The surface this nanobody covers on the P27 family phage terminase small subunit of Finegoldia magna is mostly helical, with stretches of loop at its edges. Hydrocarbon and aromatic side chains lie there among polar ones. Every structure and binding outcome below is computed by a model, and none is measured.

The target sequence, possibly a single domain, is MIKTKDIKKYLLDNVEEQDPVTLEKIDRYIEFVEVLQMLLNTVKEVGVTTVTTNATQKFTKANPALAEINKLNTQLLNIERSFKFKEKDIEVERVELI

The starting nanobody, numbered sequentially rather than by an antibody scheme, is QVQLQESGGGLVQAGGSLRLSCAASGSTISNRAMGWYRQAPGKEREFVAGIFPGGLTYYADSVKGRFTISRDNDTVYLQMNSLKPEDTAVYYCAASSGLLLLYELMVAYWGQGTQVTVSS

Computed backbone of the complex, before any changes:
Amino acid sequence: MIKTKDIKKYLLDNVEEQDPVTLEKIDRYIEFVEVLQMLLNTVKEVGVTTVTTNATQKFTKANPALAEINKLNTQLLNIERSFKFKEKDIEVERVELI
Amino acid sequence: QVQLQESGGGLVQAGGSLRLSCAASGSTISNRAMGWYRQAPGKEREFVAGIFPGGLTYYADSVKGRFTISRDNDTVYLQMNSLKPEDTAVYYCAASSGLLLLYELMVAYWGQGTQVTVSS
Repeated sequence: MIKTKDIKKYLLDNVEEQDPVTLEKIDRYIEFVEVLQMLLNTVKEVGVTTVTTNATQKFTKANPALAEINKLNTQLLNIERSFKFKEKDIEVERVELI
Repeated sequence: QVQLQESGGGLVQAGGSLRLSCAASGSTISNRAMGWYRQAPGKEREFVAGIFPGGLTYYADSVKGRFTISRDNDTVYLQMNSLKPEDTAVYYCAASSGLLLLYELMVAYWGQGTQVTVSS
């Protein structure tokens, strides 16, 4: 599994500028990836449903981590859309323009 | 809308090699993480390998050092070396919603799958 430090390095290397706002977004993005990983591990260990006991009754309901997983994934995508990445040149076009 | 079509699967002896290809059409995949998942009979689908839009690669521990993911324009590849019977599965190409492809929830588009069978 790729480590979050490697994801952070990738973002740092590929953003157009490392201004303070962009650096904060990268830190927040990494934090959200780490929290997402923990929540997904919780679902893997406990399951998508949980058993809750109230007095003498058992209840099965959705694992509360599922809602947070969806929320975090949406937030990750929103942060990703706000990054400005370096552009690549088209090699064929450069050869033609001598 | 992205459409993904895998090819290159088949039967191979243990220790052998295969190269899978995934052709993308409909929309560009240049800004998406791409990857491969696999599903063996009776098991859950599992992550195999991923590649960032900028080319950084990452792998499941079970395939690291044996498999190599790469990308070229609208095509993603999986070079599979030193194949084991445990690698027998249907292999799926996957396109992410965004920059990461670690979990199935991140997949926006799946390919149809290609069978890889490794005989002992």

The binder's CDR2 loop rests on target Ile2 and Tyr10, while its CDR3 reaches residues including Tyr29, Leu40, Asn73 and Glu80. This design is the current lead until a mutant surpasses it. Edited residues always belong to the binder, and the partners they touch belong to the target.

Introduced into the binder, tyrosine 58 to glutamine and methionine 106 to valine give a predicted affinity that is severely compromised. Tyr58 lies against Ile2, while Met106 only grazes Leu36 and Asn73. Losing the ring may cost a hydrophobic contact, but the mutant has no dependable pose in which to check.

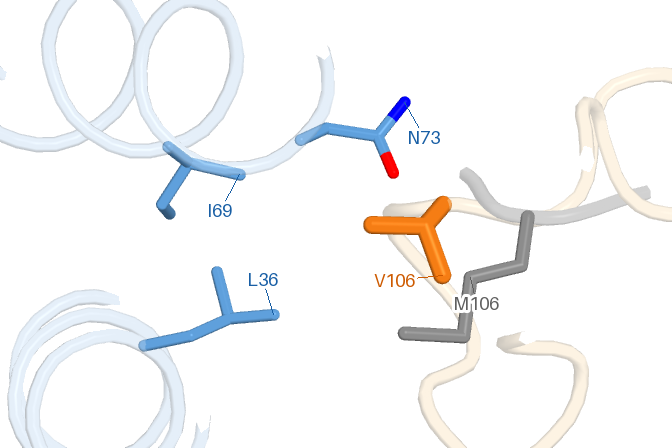
Methionine 106 to valine near Leu36, Ile69 and Asn73, with the old side chain gray, the new one orange and target residues blue. Each close-up shows one of several predicted models, with close polar atoms joined by dashes; some don't hold up in repeat predictions, and the text doesn't count them.

For the mutant with leucine 100 to methionine and leucine 105 to asparagine, the predicted strength of binding shrinks sharply. Leu100 sits against Ile7 and Tyr29, and Leu105 against Leu40 and Asn73. The new contacts are uncertain, though a polar amide would plausibly be a poor neighbour for Leu40.

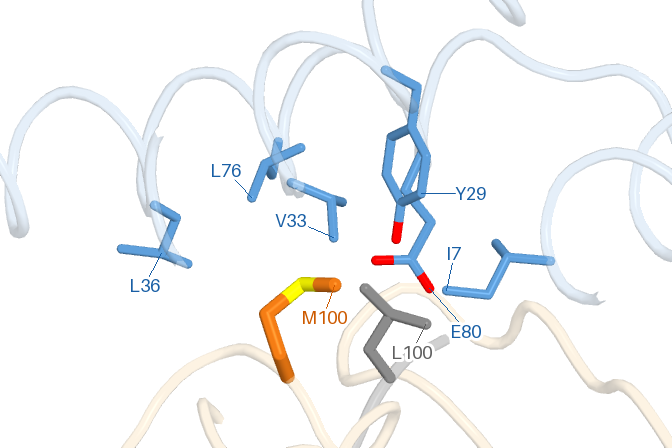
Leucine 100 to methionine, with target Ile7, Tyr29 and Val33.

With glycine 98 to leucine and leucine 102 to phenylalanine, we'd expect binding to be weaker than the current lead's. Gly98 skims Leu77 and Glu80, and Leu102 touches Met1. Both edits add bulk that may crowd CDR3, and the model cannot place the mutant reliably.

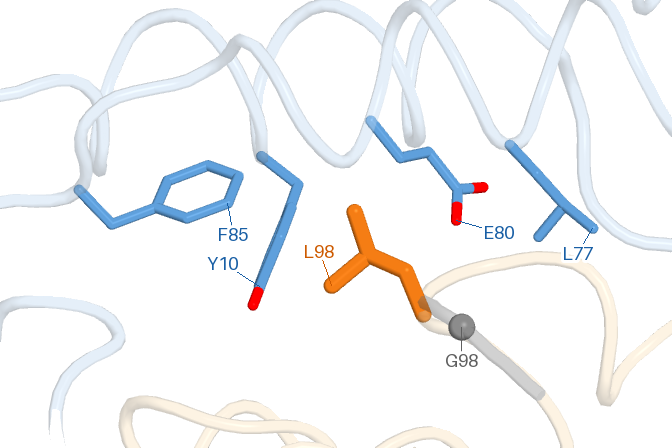
Glycine 98 to leucine, with target Leu77, Glu80 and Phe85.

Tyrosine 58 to threonine and tyrosine 103 to valine give a greatly compromised predicted affinity. The original rings cover Ile2 and the Gln37 and Leu40 patch, respectively. No firm pose emerges, but short, branched replacements probably cannot span the same distances.

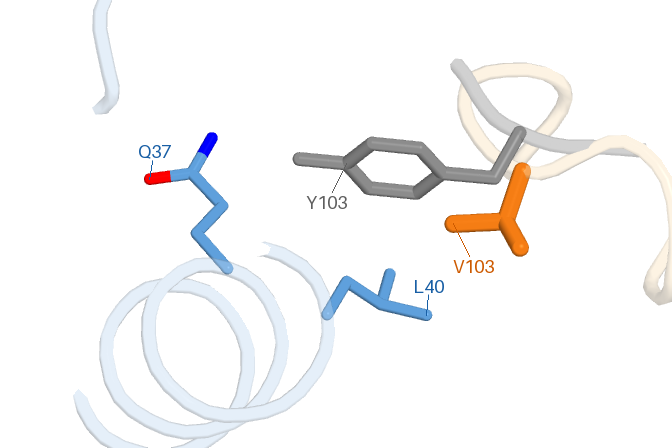
Tyrosine 103 to valine, laid onto the earlier design's pose, with target Gln37 and Leu40.

For leucine 56 to alanine with leucine 99 to proline, computed binding falls steeply. Leu56 leans on Tyr10, while Leu99 contacts Glu80 and Phe85 and makes a backbone hydrogen bond to Glu80. Alanine offers little surface and proline has no backbone NH to donate, so either could explain why the complex is left unresolved.

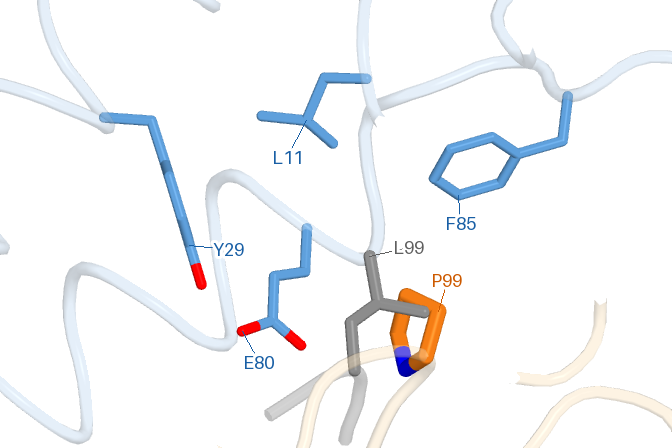
Leucine 99 to proline, with target Tyr29, Glu80 and Phe85.

The mutant carrying proline 53 to valine and glycine 54 to isoleucine should bind more weakly than the current lead, by the model's estimate. Pro53 brushes Tyr10 and Lys88, and the Gly54 backbone hydrogen-bonds to Tyr10. Two adjacent beta-branched residues might reshape this turn, although the resulting geometry is uncertain.

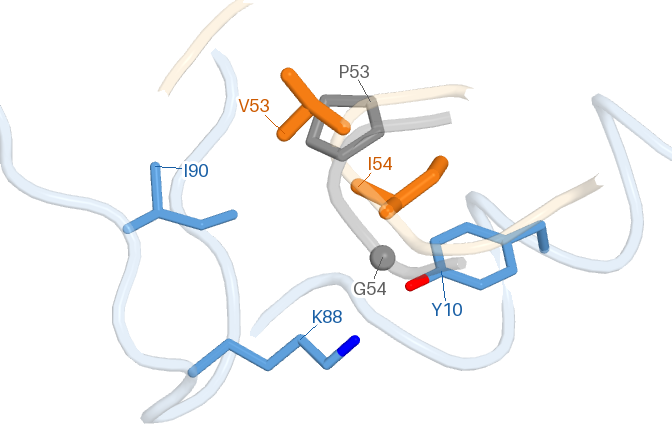
Proline 53 to valine and glycine 54 to isoleucine, with target Tyr10 and Lys88.

Introducing arginine 32 to tyrosine and methionine 106 to leucine leaves predicted affinity badly compromised. Arg32, in CDR1, has no consistent partner on the target, and Met106 is peripheral. These sparse contacts do not explain the loss, and the mutant offers no trustworthy structure.

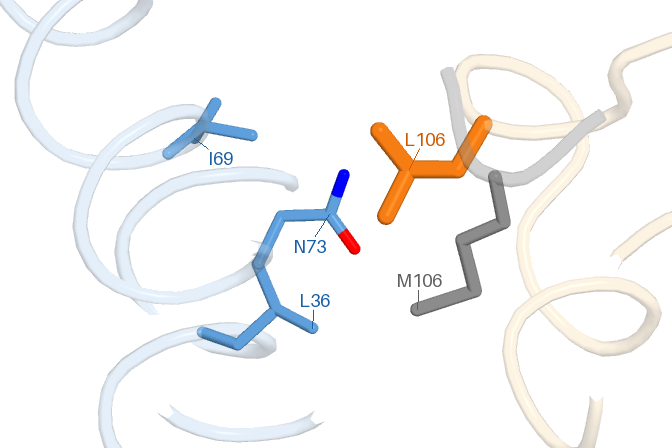
Methionine 106 to leucine, with target Leu36, Ile69 and Asn73.

With glycine 98 to tyrosine and leucine 99 to phenylalanine, the modelled strength of binding shrinks. Two rings now occupy the segment that passes Leu77, Glu80 and Phe85. The pose is in doubt, and the cost cannot be assigned to either one.

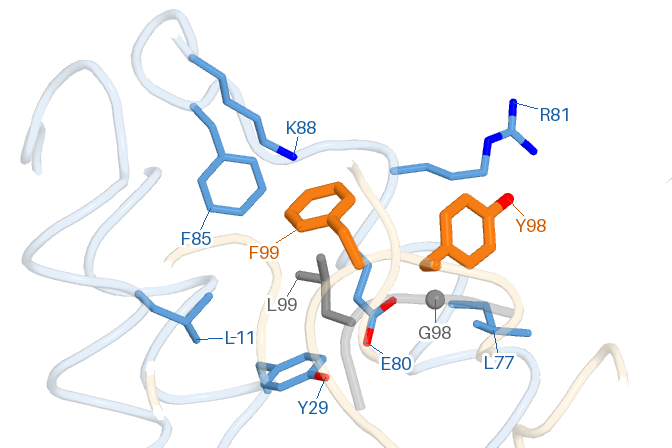
Glycine 98 to tyrosine and leucine 99 to phenylalanine, with target Leu77, Glu80 and Phe85.

For proline 53 to alanine with leucine 56 to arginine, we'd expect binding far weaker than the current lead's. Alanine may loosen the turn, while arginine brings charge to a hydrophobic contact with Tyr10. Neither idea can be checked, since the model settles on no arrangement.

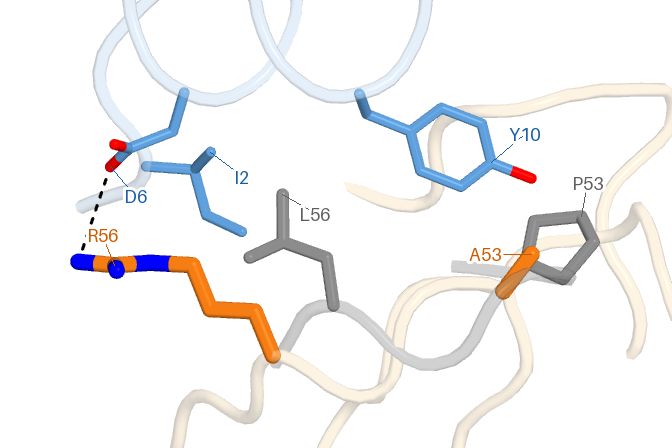
Proline 53 to alanine and leucine 56 to arginine, with target Ile2, Asp6 and Tyr10.

Glycine 98 to arginine and leucine 99 to phenylalanine give a predicted affinity that is compromised. Arginine could in principle pair with Glu80, but no credible pose supports that. All three replacements of Gly98 accompany losses, suggesting a need for its small size or flexibility.

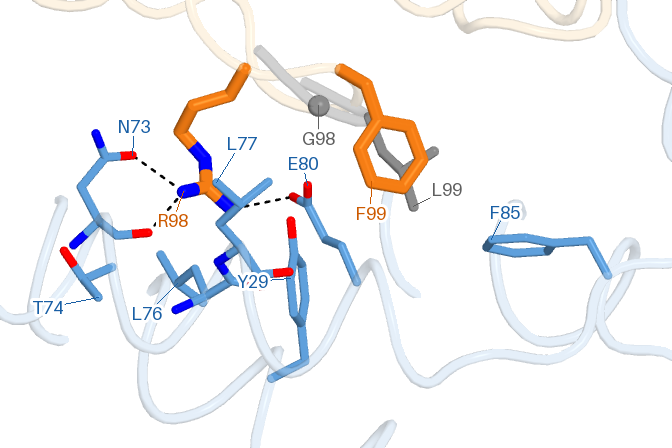
Glycine 98 to arginine and leucine 99 to phenylalanine, with target Leu77, Glu80 and Phe85.

For phenylalanine 52 to tyrosine with leucine 100 to asparagine, predicted binding drops heavily. Phe52 nestles against Ile2 and Tyr10, and Leu100 against Ile7 and Tyr29. The new placement is unclear, but both edits bring polar groups to greasy surfaces, where shedding water may go unrewarded.

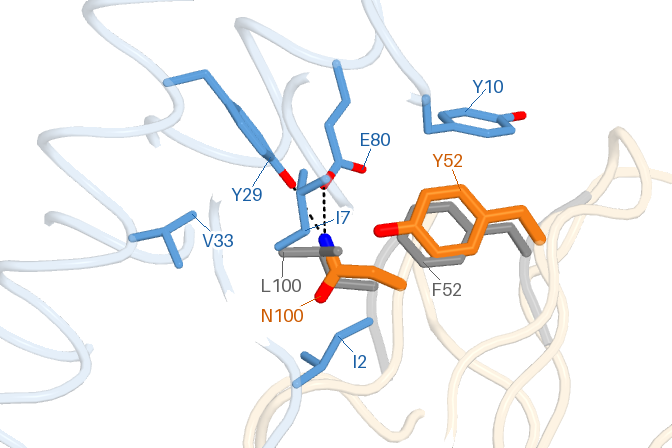
Phenylalanine 52 to tyrosine and leucine 100 to asparagine, with target Ile2, Ile7, Tyr10 and Tyr29.

With leucine 56 to phenylalanine and leucine 100 to valine, binding is expected to be much weaker than the current lead's. The side chains facing Tyr10 and Ile7 remain hydrophobic, yet no convincing complex forms in the model. Shape presumably matters as well as oiliness.

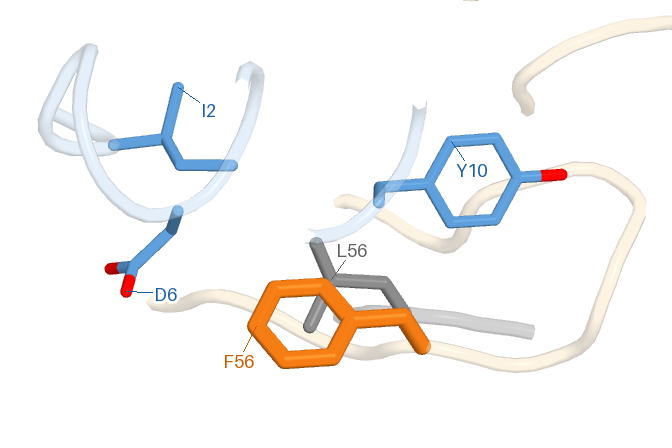
Leucine 56 to phenylalanine, with target Ile2, Asp6 and Tyr10.

Introduced together, glycine 54 to serine and leucine 105 to isoleucine severely compromise predicted affinity. Serine adds a hydroxyl beside the backbone bond to Tyr10, and isoleucine moves a branch point near Leu40 and Asn73. With the pose undetermined, the contacts do not account for so large an effect.

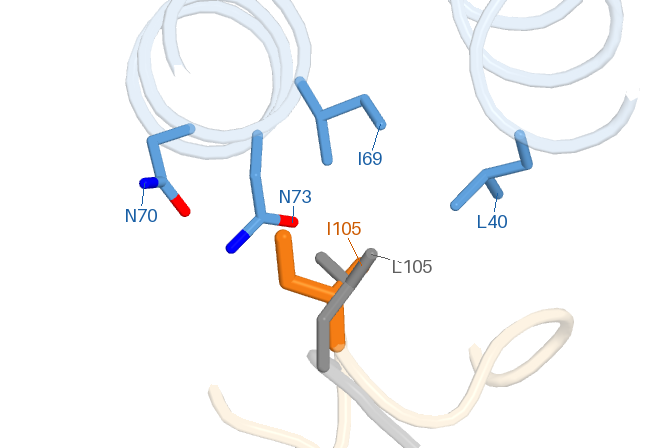
Leucine 105 to isoleucine, with target Leu40, Ile69 and Asn73.

For glycine 54 to isoleucine with leucine 105 to asparagine, the computed strength of binding shrinks greatly. Each edit has appeared in a losing pair, and together they again yield no reliable structure. Disturbance at Tyr10 and lost packing on Leu40 both remain possible.

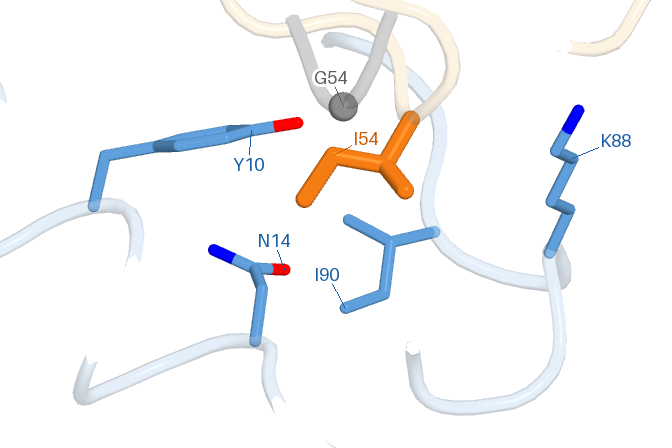
Glycine 54 to isoleucine, with target Tyr10, Asn14 and Lys88.

For glycine 54 to arginine with methionine 106 to glutamine, we'd expect binding far stronger than the current lead's, and this mutant takes its place. Arg54 keeps the backbone hydrogen bond to Tyr10, lies along Tyr10, Asn14 and Lys88, and hydrogen-bonds to the backbone of Lys86. Binder Phe52 also gains Ile7, and Leu56 gains Ile2. Gln106, like the methionine, only grazes Leu36 and Asn73. The contacts point to arginine, whose long stem and hydrogen-bonding tip can reach where serine and isoleucine cannot, but no mutant separates the two edits.

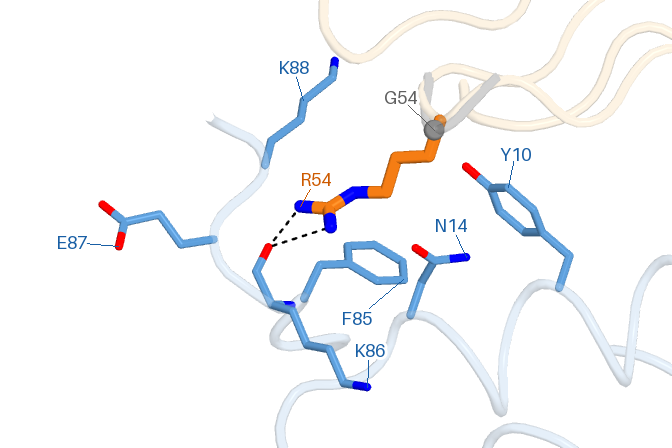
Glycine 54 to arginine, with target Tyr10, Asn14, Lys86 and Lys88.

Introduced into this lead, leucine 102 to isoleucine and leucine 105 to serine give a predicted affinity that is compromised. Ile102 settles on Ile2, where leucine made only glancing contacts. Ser105 hydrogen-bonds to Asn73 but gives up leucine's packing on Leu40, Ile69 and Asn73. The new bond probably fails to repay the lost hydrophobic burial.

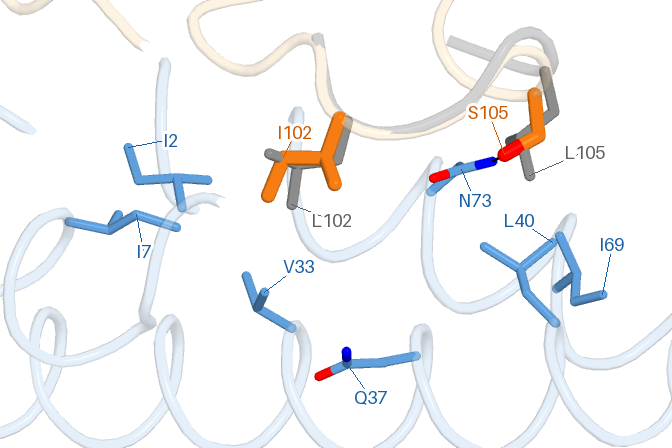
Leucine 102 to isoleucine and leucine 105 to serine, with target Ile2, Leu40, Ile69 and Asn73.

For serine 97 to methionine with leucine 99 to phenylalanine, the predicted strength of binding grows, and both edits are carried forward. Met97 rests on Leu77, as serine did. Phe99 retains the backbone bond to Glu80 and the contacts with Glu80 and Phe85, and extends to Leu11, Tyr29 and Phe83. Binder Arg54 gains Phe85 and Tyr103 gains Leu36, while Leu100 leaves Ile7 and Tyr29 and now lies on Val33.

The ring appears to fill an aromatic pocket more fully than leucine. Its earlier losses may reflect the accompanying replacement of Gly98, though Met97 and the different lead could also matter.

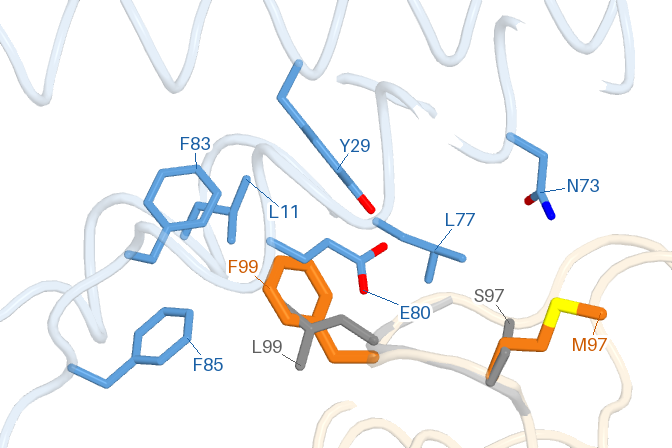
Serine 97 to methionine and leucine 99 to phenylalanine, with target Leu11, Tyr29, Leu77, Phe83 and Phe85.

With arginine 54 to aspartate and leucine 100 to arginine, we'd expect binding far weaker than the current lead's. The mutant cannot be positioned with any assurance. Aspartate is probably too short to reach Lys86 and cannot donate a bond to a backbone carbonyl, while Arg100 would put charge against Val33.

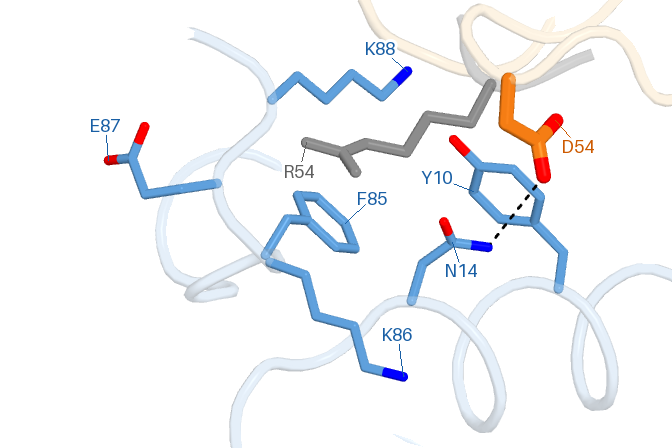
Arginine 54 to aspartate, with target Tyr10, Asn14, Lys86 and Lys88.

The best design overall combines Arg54, Met97, Phe99 and Gln106. Its interface is modelled with confidence, and it is predicted to bind far more strongly than the starting nanobody.

Its sequence is QVQLQESGGGLVQAGGSLRLSCAASGSTISNRAMGWYRQAPGKEREFVAGIFPRGLTYYADSVKGRFTISRDNDTVYLQMNSLKPEDTAVYYCAASMGFLLLYELQVAYWGQGTQVTVSS

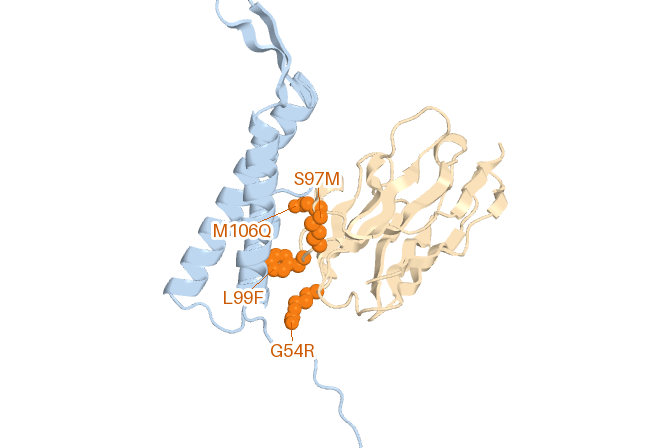
The final complex, with the target pale blue, the binder pale orange and side chains that differ from the start as orange spheres.

For this target, the predictions favor broad hydrophobic packing secured by backbone hydrogen bonds. In CDR2, that means Phe52, Leu56 and Tyr58 over the target patch of Ile2, Ile7 and Tyr10, with a long hydrogen-bond donor at 54 reaching Lys86. In CDR3, they favor an aromatic ring at 99 among target Leu11, Tyr29, Phe83 and Phe85, with its backbone free to bond to Glu80. Around it, binder Met97 covers Leu77, Leu100 meets Val33, Tyr103 spans Leu36, Gln37 and Leu40, and Leu105 lies against Leu40, Ile69 and Asn73.

They disfavor bulk at 98, proline at 99, shortened tyrosines at 58 and 103, and polar or reshaped substitutes for the leucines at 56, 100 and 105. Because every edit is tested in a pair, these preferences are inferences, best supported where the modelled contacts agree with them.